# Substitutions in a minibinder against a bacterial endonuclease

The target is a bacterial endonuclease.

Target sequence: MGRSQSATDHHGGRQPNRRERMSMILERDGNDCVWCRRAFDNHLVVPTTEHLVPRIKGGPSWIENEVAACKRCNNERGHRTLGEFADECEGLARKPDVARIIQSLERLTDAIASRGGQRRARPYVATQLRRLRRR

Starting minibinder: DEERREMLLDARALLDDAMRMRIARGEITPEQREANAKAFEETGEVVLLPPVPEEEDEDETEEEREDREEILRDLRNARELMRRIAQ

A model of the two together, with the target as the first chain:
Amino acid sequence: MGRSQSATDHHGGRQPNRRERMSMILERDGNDCVWCRRAFDNHLVVPTTEHLVPRIKGGPSWIENEVAACKRCNNERGHRTLGEFADECEGLARKPDVARIIQSLERLTDAIASRGGQRRARPYVATQLRRLRRR
Amino acid sequence: DEERREMLLDARALLDDAMRMRIARGEITPEQREANAKAFEETGEVVLLPPVPEEEDEDETEEEREDREEILRDLRNARELMRRIAQ
């Protein structure tokens, strides 16, 4: 039995819905918020998809561009970059999973290289990786 | 007391997410959201807003249906948290 990691690439068929994408992300990354590290319980701590590269910066609608964050952290981040929000989280004595974010950006880089295009997202990803790796 | 404050922050985030989706759907205005946010912090109730349709609309897309269901779930959970906080 194979995994459904890239359902959008499988047959060019039906796109996974929001619930299916979240299940895939949690299987990939674990059942906790990338920013505050609280475990999701689907009642108090509710997961939502968070774009690594915002759509306004040319971020693709790909699972490789998504991670799981709790709704509180997702709201608090707003329009901040990944590095800016990581700094704010650390200033609040939180321990964001920067390694997971770097790994996700690396996967996104590979996906962009494989699929082509994404002219605006490519330099954004490179910039964010450089800044996050210097931490 | 800190646990109560954390529950309030999470309840507010659920409300904010639901209201953001409702604005995107054209169901409420940003002004209505702001007024409701103040009332919610005081009472735990969603007031001064039109009700969210609980029944499926024949013309809904799957994405619209998922949004409506998520809105209803988030509002339900936020109200439940506020009830716990008040106790």

All structures described here are predictions, and every change in binding is a computational model's assessment of those structures, not a measurement.

## Binder helix 1 and the target surface around R72

The first mutant carries E6R, in helix 1 of the binder, where E6 forms a salt bridge with target R72. The modelled interaction gets much weaker than that of the starting design, which remains the reference, meaning the best design so far. The mutant cannot be placed reliably on the target. The likely cause is charge reversal, which removes the salt bridge and sets one arginine against another.

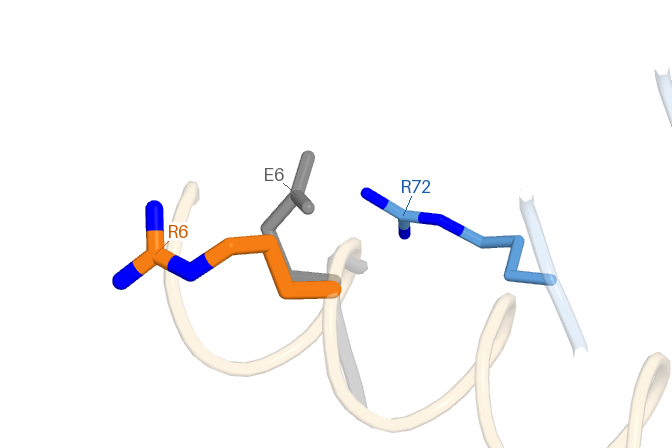
Close-up of E6R beside target R72, with the mutant laid onto the earlier design's pose, the old side chain in gray, the new one in orange and the target in blue. These views use one predicted model apiece and draw its polar contacts as dashes; the text counts only contacts that most of the models share.

The next mutant combines E3R and L9E, both in helix 1. Binder E3 has no consistent partner on the target, whereas L9 rests against target R72. The calculation strongly disfavors the pair, and neither is kept. No dependable binding geometry emerges. A glutamate near an arginine might look attractive, but leucine may be more useful as a nonpolar surface for the arginine's long side chain. E3R also makes the binder less negative, and the two effects cannot be separated.

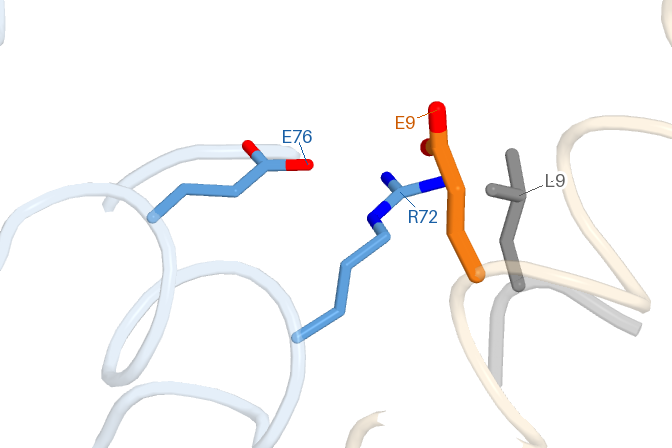
Close-up of L9E with target R72 and E76.

D10F in helix 1 is paired with L72R in helix 3. Binder D10 forms salt bridges with target R38 and R72 and lies against target L44, while binder L72 makes no lasting contact. Together the substitutions are expected to hurt binding severely, so the reference stands. The predicted placement is too uncertain to assign new contacts. Loss of the aspartate's salt bridges is a plausible cause, although this mutant alone cannot exclude a role for L72R.

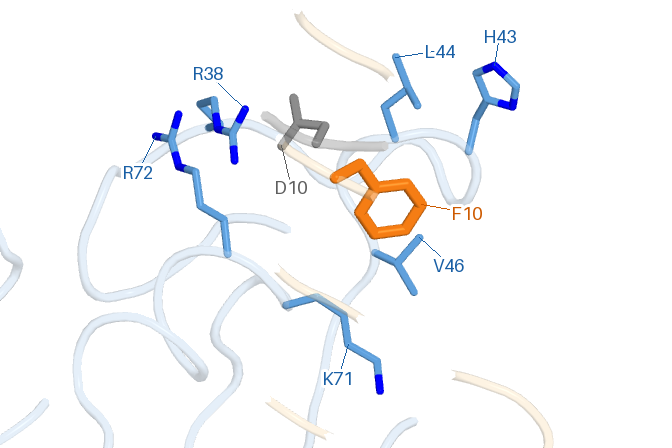
The D10F substitution of the double mutant, with target R38, H43, L44, V46, K71 and R72.

D10F alone replaces the same partner of target R38 and R72 while leaving binder L72 intact. The modelled interaction again becomes far weaker, and the substitution is dropped. Here too the binder finds no well-defined position, so D10F is sufficient for a large predicted loss. A phenyl ring could in principle lie against target L44, but it probably cannot compensate for removing a negative charge between the arginines.

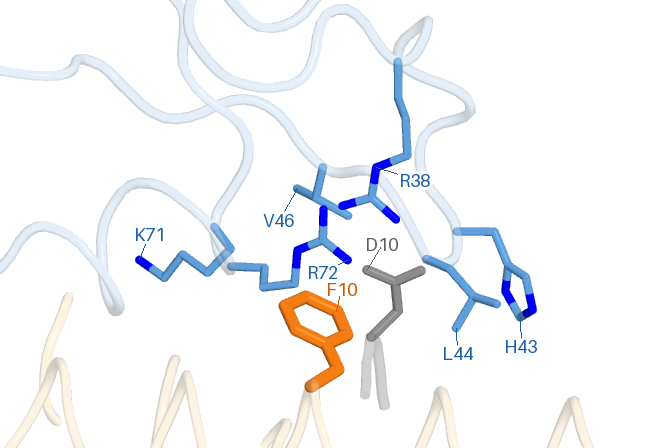
The single substitution D10F, with target R38, H43, L44, V46, K71 and R72.

Farther along helix 1, D17T replaces an aspartate that lies against target K71 and forms a salt bridge with it. The modelled interaction gets stronger, and this mutant becomes the reference. Binder T17 stays in contact with K71 and adds a hydrogen bond to target N75. Threonine may suit the site because it offers both a methyl group for packing and a hydroxyl for hydrogen bonding. The lost salt bridge may be dispensable because binder E70 and D74 also pair with that lysine.

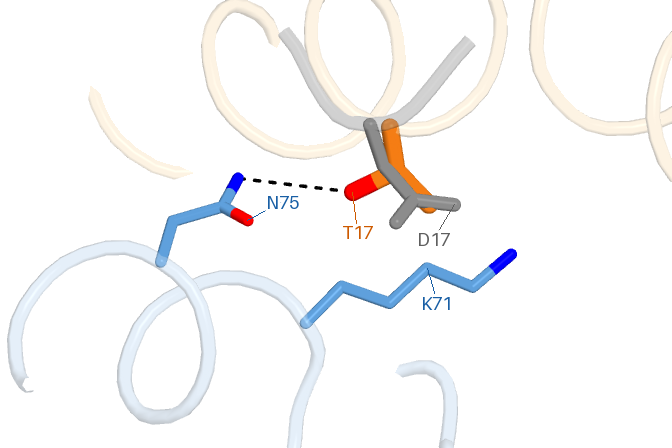
Close-up of D17T with target K71 and N75.

## Binder helix 3 and the preceding loop

E66W changes a helix 3 glutamate that, in the current reference, only grazes target N17 and R19. The calculation favors the substitution, which is carried forward with D17T. The tryptophan settles against both target residues. Elsewhere, binder L14 gains contact with target L44 and binder E63 with target N17, while binder R73 comes near the similarly charged target K71. The broad indole ring probably supplies packing that glutamate did not, and the other changes suggest a small adjustment in how the binder sits.

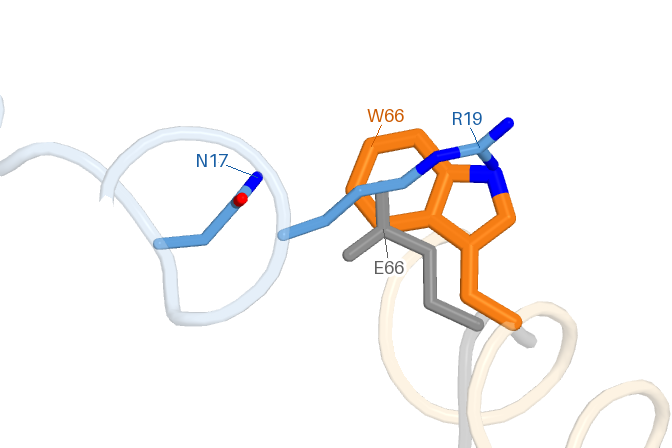
Close-up of E66W with target N17 and R19.

E45Q neutralizes a binder loop residue that has no persistent contact with the target. The modelled interaction is essentially unchanged, and the reference keeps E45. The glutamine also finds no regular partner, which suggests that this charge lies too far from the interface to matter much.

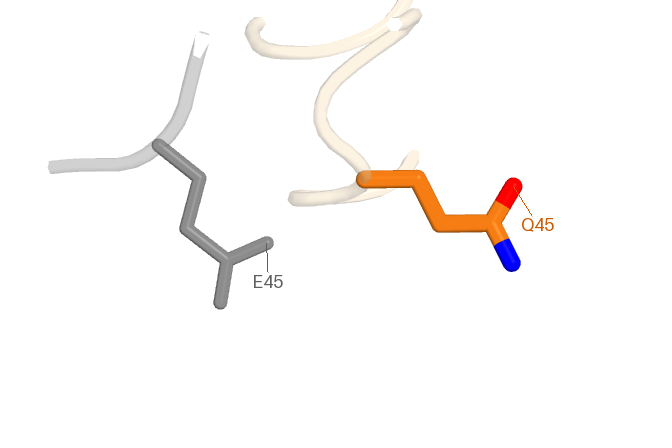
Close-up of E45Q, with the old binder laid onto the new pose and no target residue near enough to draw.

E63Y and D74V together replace acidic residues in helix 3. Binder E63 lies against target N17, and binder D74 forms a salt bridge with target K71. This mutant is heavily disfavored by the calculation and is set aside. Its position on the target cannot be predicted with confidence. Valine cannot pair with the lysine's charge, which may explain the loss, but a poorly accommodated tyrosine could also contribute.

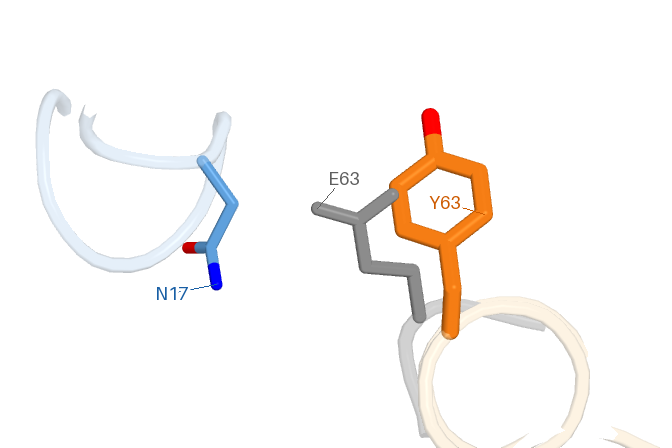
Close-up of E63Y beside target N17, with the mutant laid onto the earlier design's pose.

R73E reverses the charge of the helix 3 arginine that sits close to target K71. The change is expected to hurt, and R73 is retained. The glutamate forms no stable contact with the target, and the packing of binder L14 against target L44 and of binder E63 against target N17 disappears. Those losses may outweigh any relief of repulsion, although the contacts do not show why they occur. Reversing one of two neighboring like charges does not necessarily create a salt bridge.

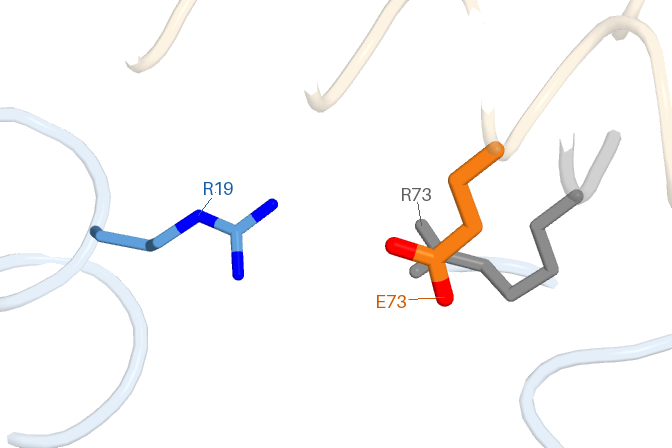
Close-up of R73E with target R19.

P50F, in the binder loop, is combined with L81A in helix 3. P50 has no regular target partner, and L81 leans on target L44. With both substitutions the modelled interaction strengthens, and the pair joins D17T and E66W in the reference. Binder F50 makes no sustained contact, while A81 still reaches target L44. A smaller residue at position 81 may let the helix fit more comfortably, or replacing proline may alter the loop. The contacts do not settle which substitution is responsible.

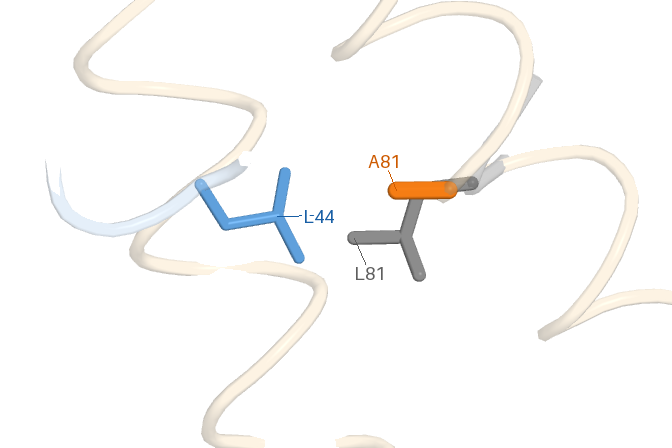
Close-up of L81A with target L44.

## Binder helix 1 facing target L44, V46 and N75

R20H replaces a helix 1 arginine that donates a hydrogen bond to target N75. The calculation shows no clear preference, and the reference is unchanged. Histidine loses the hydrogen bond and establishes nothing in its place. That bond therefore seems to contribute little, perhaps because binder T17 and a backbone hydrogen bond at binder A13 already engage the same asparagine.

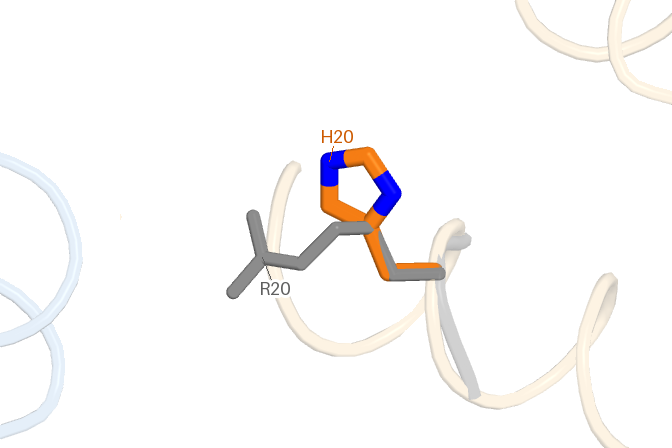
Close-up of R20H, with the old binder laid onto the new pose and no target residue within drawing range.

A13Y introduces a large aromatic residue where binder A13 sits against target R72 and makes a backbone hydrogen bond to target N75. A large weakening of the modelled interaction follows, and alanine stays. The tyrosine contacts target R72, N75 and E76, but the backbone hydrogen bond is gone. Its bulk probably holds helix 1 away from a surface that alanine allows it to approach closely, so wider contact need not mean a better fit.

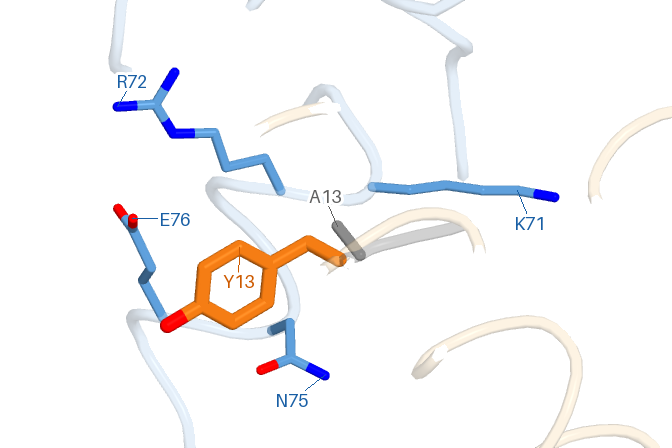
Close-up of A13Y with target K71, R72, N75 and E76.

At the adjacent binder position, L14T shortens a leucine that nestles against target L44, V46 and K71. The calculation disfavors this mutant, and it is not taken further. Threonine only brushes L44 and K71 and no longer reaches V46. It is probably too short and too polar to cover the nonpolar patch formed by these target side chains, including the hydrocarbon portion of the lysine.

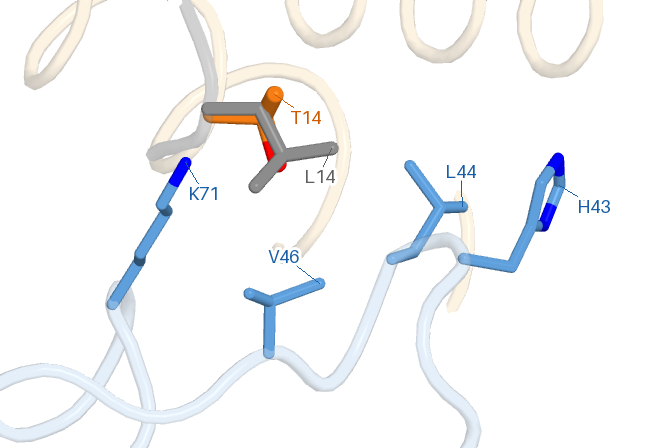
Close-up of L14T with target H43, L44, V46 and K71.

## The target's R18–R19 edge and the surface around K71

D67S removes the carboxylate through which binder D67, in helix 3, forms a salt bridge with target R18. It is expected neither to help nor to hurt appreciably, so D67 remains. Serine makes only glancing contact with R18, but binder W66 now lies against that arginine. This new packing may offset the lost salt bridge, and binder E70 offers the arginine another acidic partner.

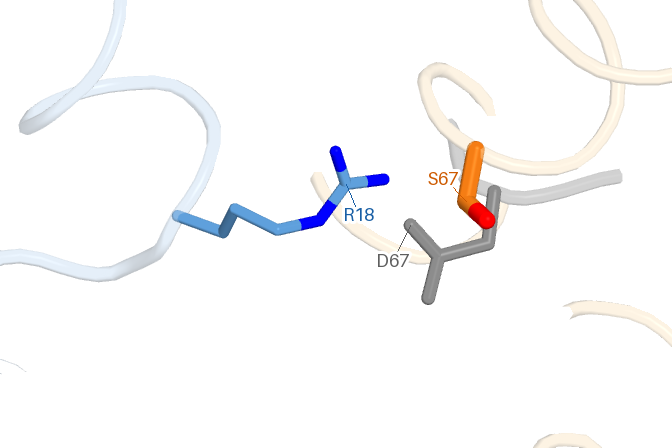
Close-up of D67S with target R18.

T17F and A81G alter binder helices 1 and 3 together. T17 contacts target K71 and hydrogen-bonds to target N75, while A81 rests on target L44. The modelled interaction stays about as strong, and neither substitution is adopted. Phenylalanine spreads across target T48, K71, N74 and N75 without the hydrogen bond, whereas glycine scarcely reaches target H43 and L44. Binder M7 gains packing with target L44, binder W66 regains it with target N17, and binder R20 forms a hydrogen bond to target N74. Gains around the ring may balance losses at the glycine, which also tends to destabilize helices, but both substitutions could simply be neutral.

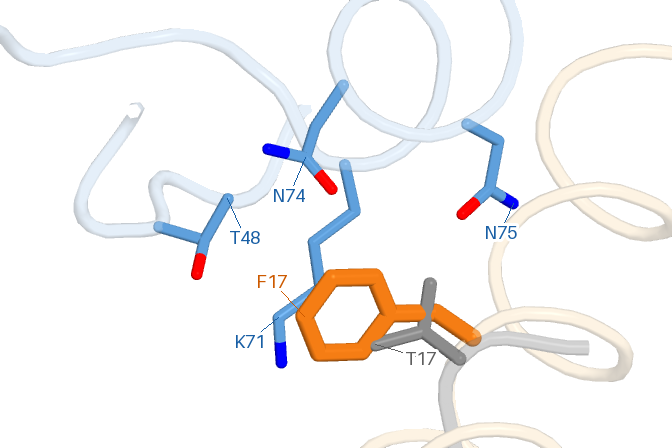
Close-up of T17F with target T48, K71, N74 and N75.

Another mutant pairs E55S in the loop with W66R in helix 3. Binder E55 does not consistently touch the target, and W66 lies against target R19 in the reference. The calculation finds little difference, leaving the reference as it is. Binder S55 likewise lacks a partner, while R66 keeps the packing with target R19 and adds a backbone hydrogen bond to it. Arginine and tryptophan both end in a broad, flat group, so reach and packing surface may matter more here than aromaticity, assuming E55S has little effect.

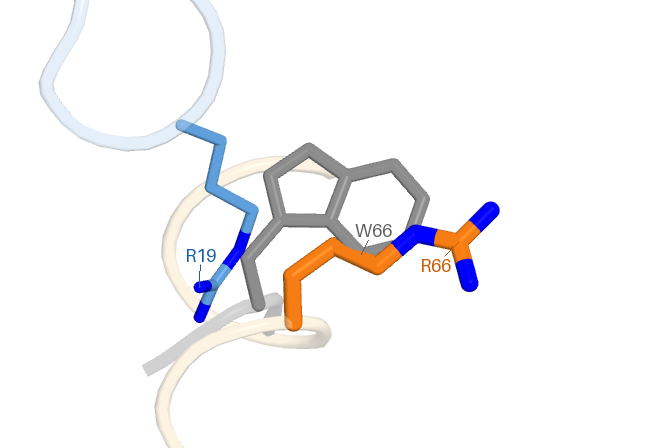
Close-up of W66R with target R19.

L14D places a negative charge in helix 1, where binder L14 contacts target L44, V46 and K71. The modelled interaction gets much weaker, and leucine is kept. Aspartate makes only marginal contact with target H43, L44 and K71, and forms no salt bridge with the lysine. Like threonine it gives up the leucine's packing, and the added cost of putting a charge against a nonpolar patch may explain its larger penalty.

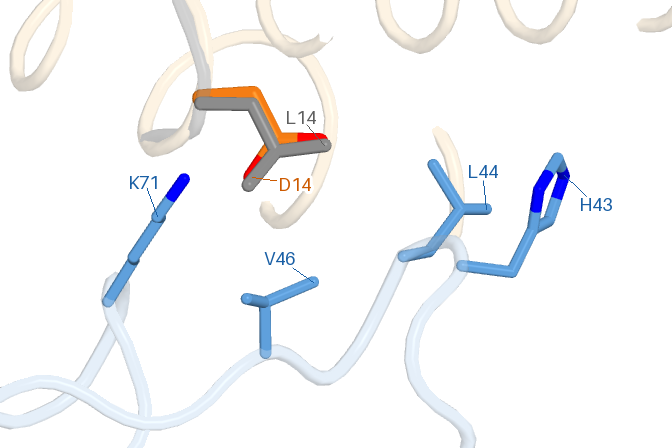
Close-up of L14D with target H43, L44, V46 and K71.

## The interface as a whole

The best design carries D17T, P50F, E66W and L81A. Its modelled interaction is far stronger than that of the starting design, and its interface is predicted with confidence.

Final minibinder: DEERREMLLDARALLDTAMRMRIARGEITPEQREANAKAFEETGEVVLLFPVPEEEDEDETEEERWDREEILRDLRNAREAMRRIAQ

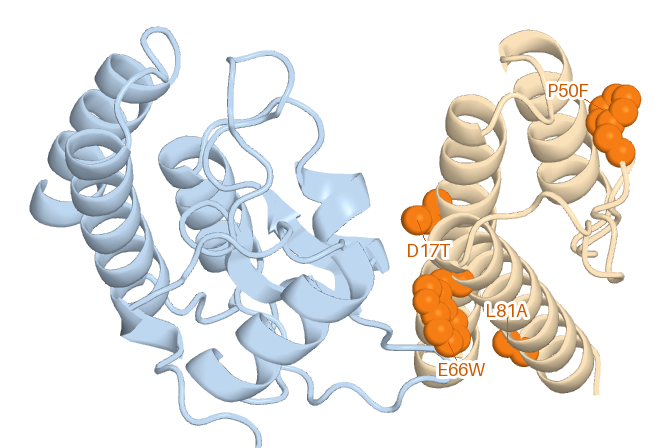
The whole final complex, with the target in pale blue, the binder in pale orange and the side chains that differ from the start as orange spheres.

The predictions favor a binder that meets this target's basic surface with acidic side chains arranged around a closely fitting nonpolar center. In helix 1, E6 pairs with target R72, D10 pairs with target R38 and R72, and L9 provides a nonpolar surface for R72. Binder position 13 is best kept small, preserving the backbone hydrogen bond to target N75, and position 14 favors a hydrophobic residue such as leucine against target L44, V46 and K71. At binder position 17, threonine, which packs against K71 and hydrogen-bonds to N75, is preferred to aspartate.

In helix 3, the calculation favors a large side chain at position 66 against target R19, with tryptophan preferred to glutamate and arginine apparently tolerated. Binder D67, E70 and D74 supply negative charge to target R18 and K71, although D67 appears replaceable, as does R20 in helix 1. Binder N77 hydrogen-bonds to the backbone of target H43, and alanine at binder position 81 suffices to contact target L44.

The predictions argue against a positive charge at binder position 6, an aromatic ring in place of D10, bulk at position 13, short polar or acidic residues at position 14, and glutamate at position 73. L9E and D74V also warrant caution, though each is disfavored only as part of a double mutant and neither is examined alone.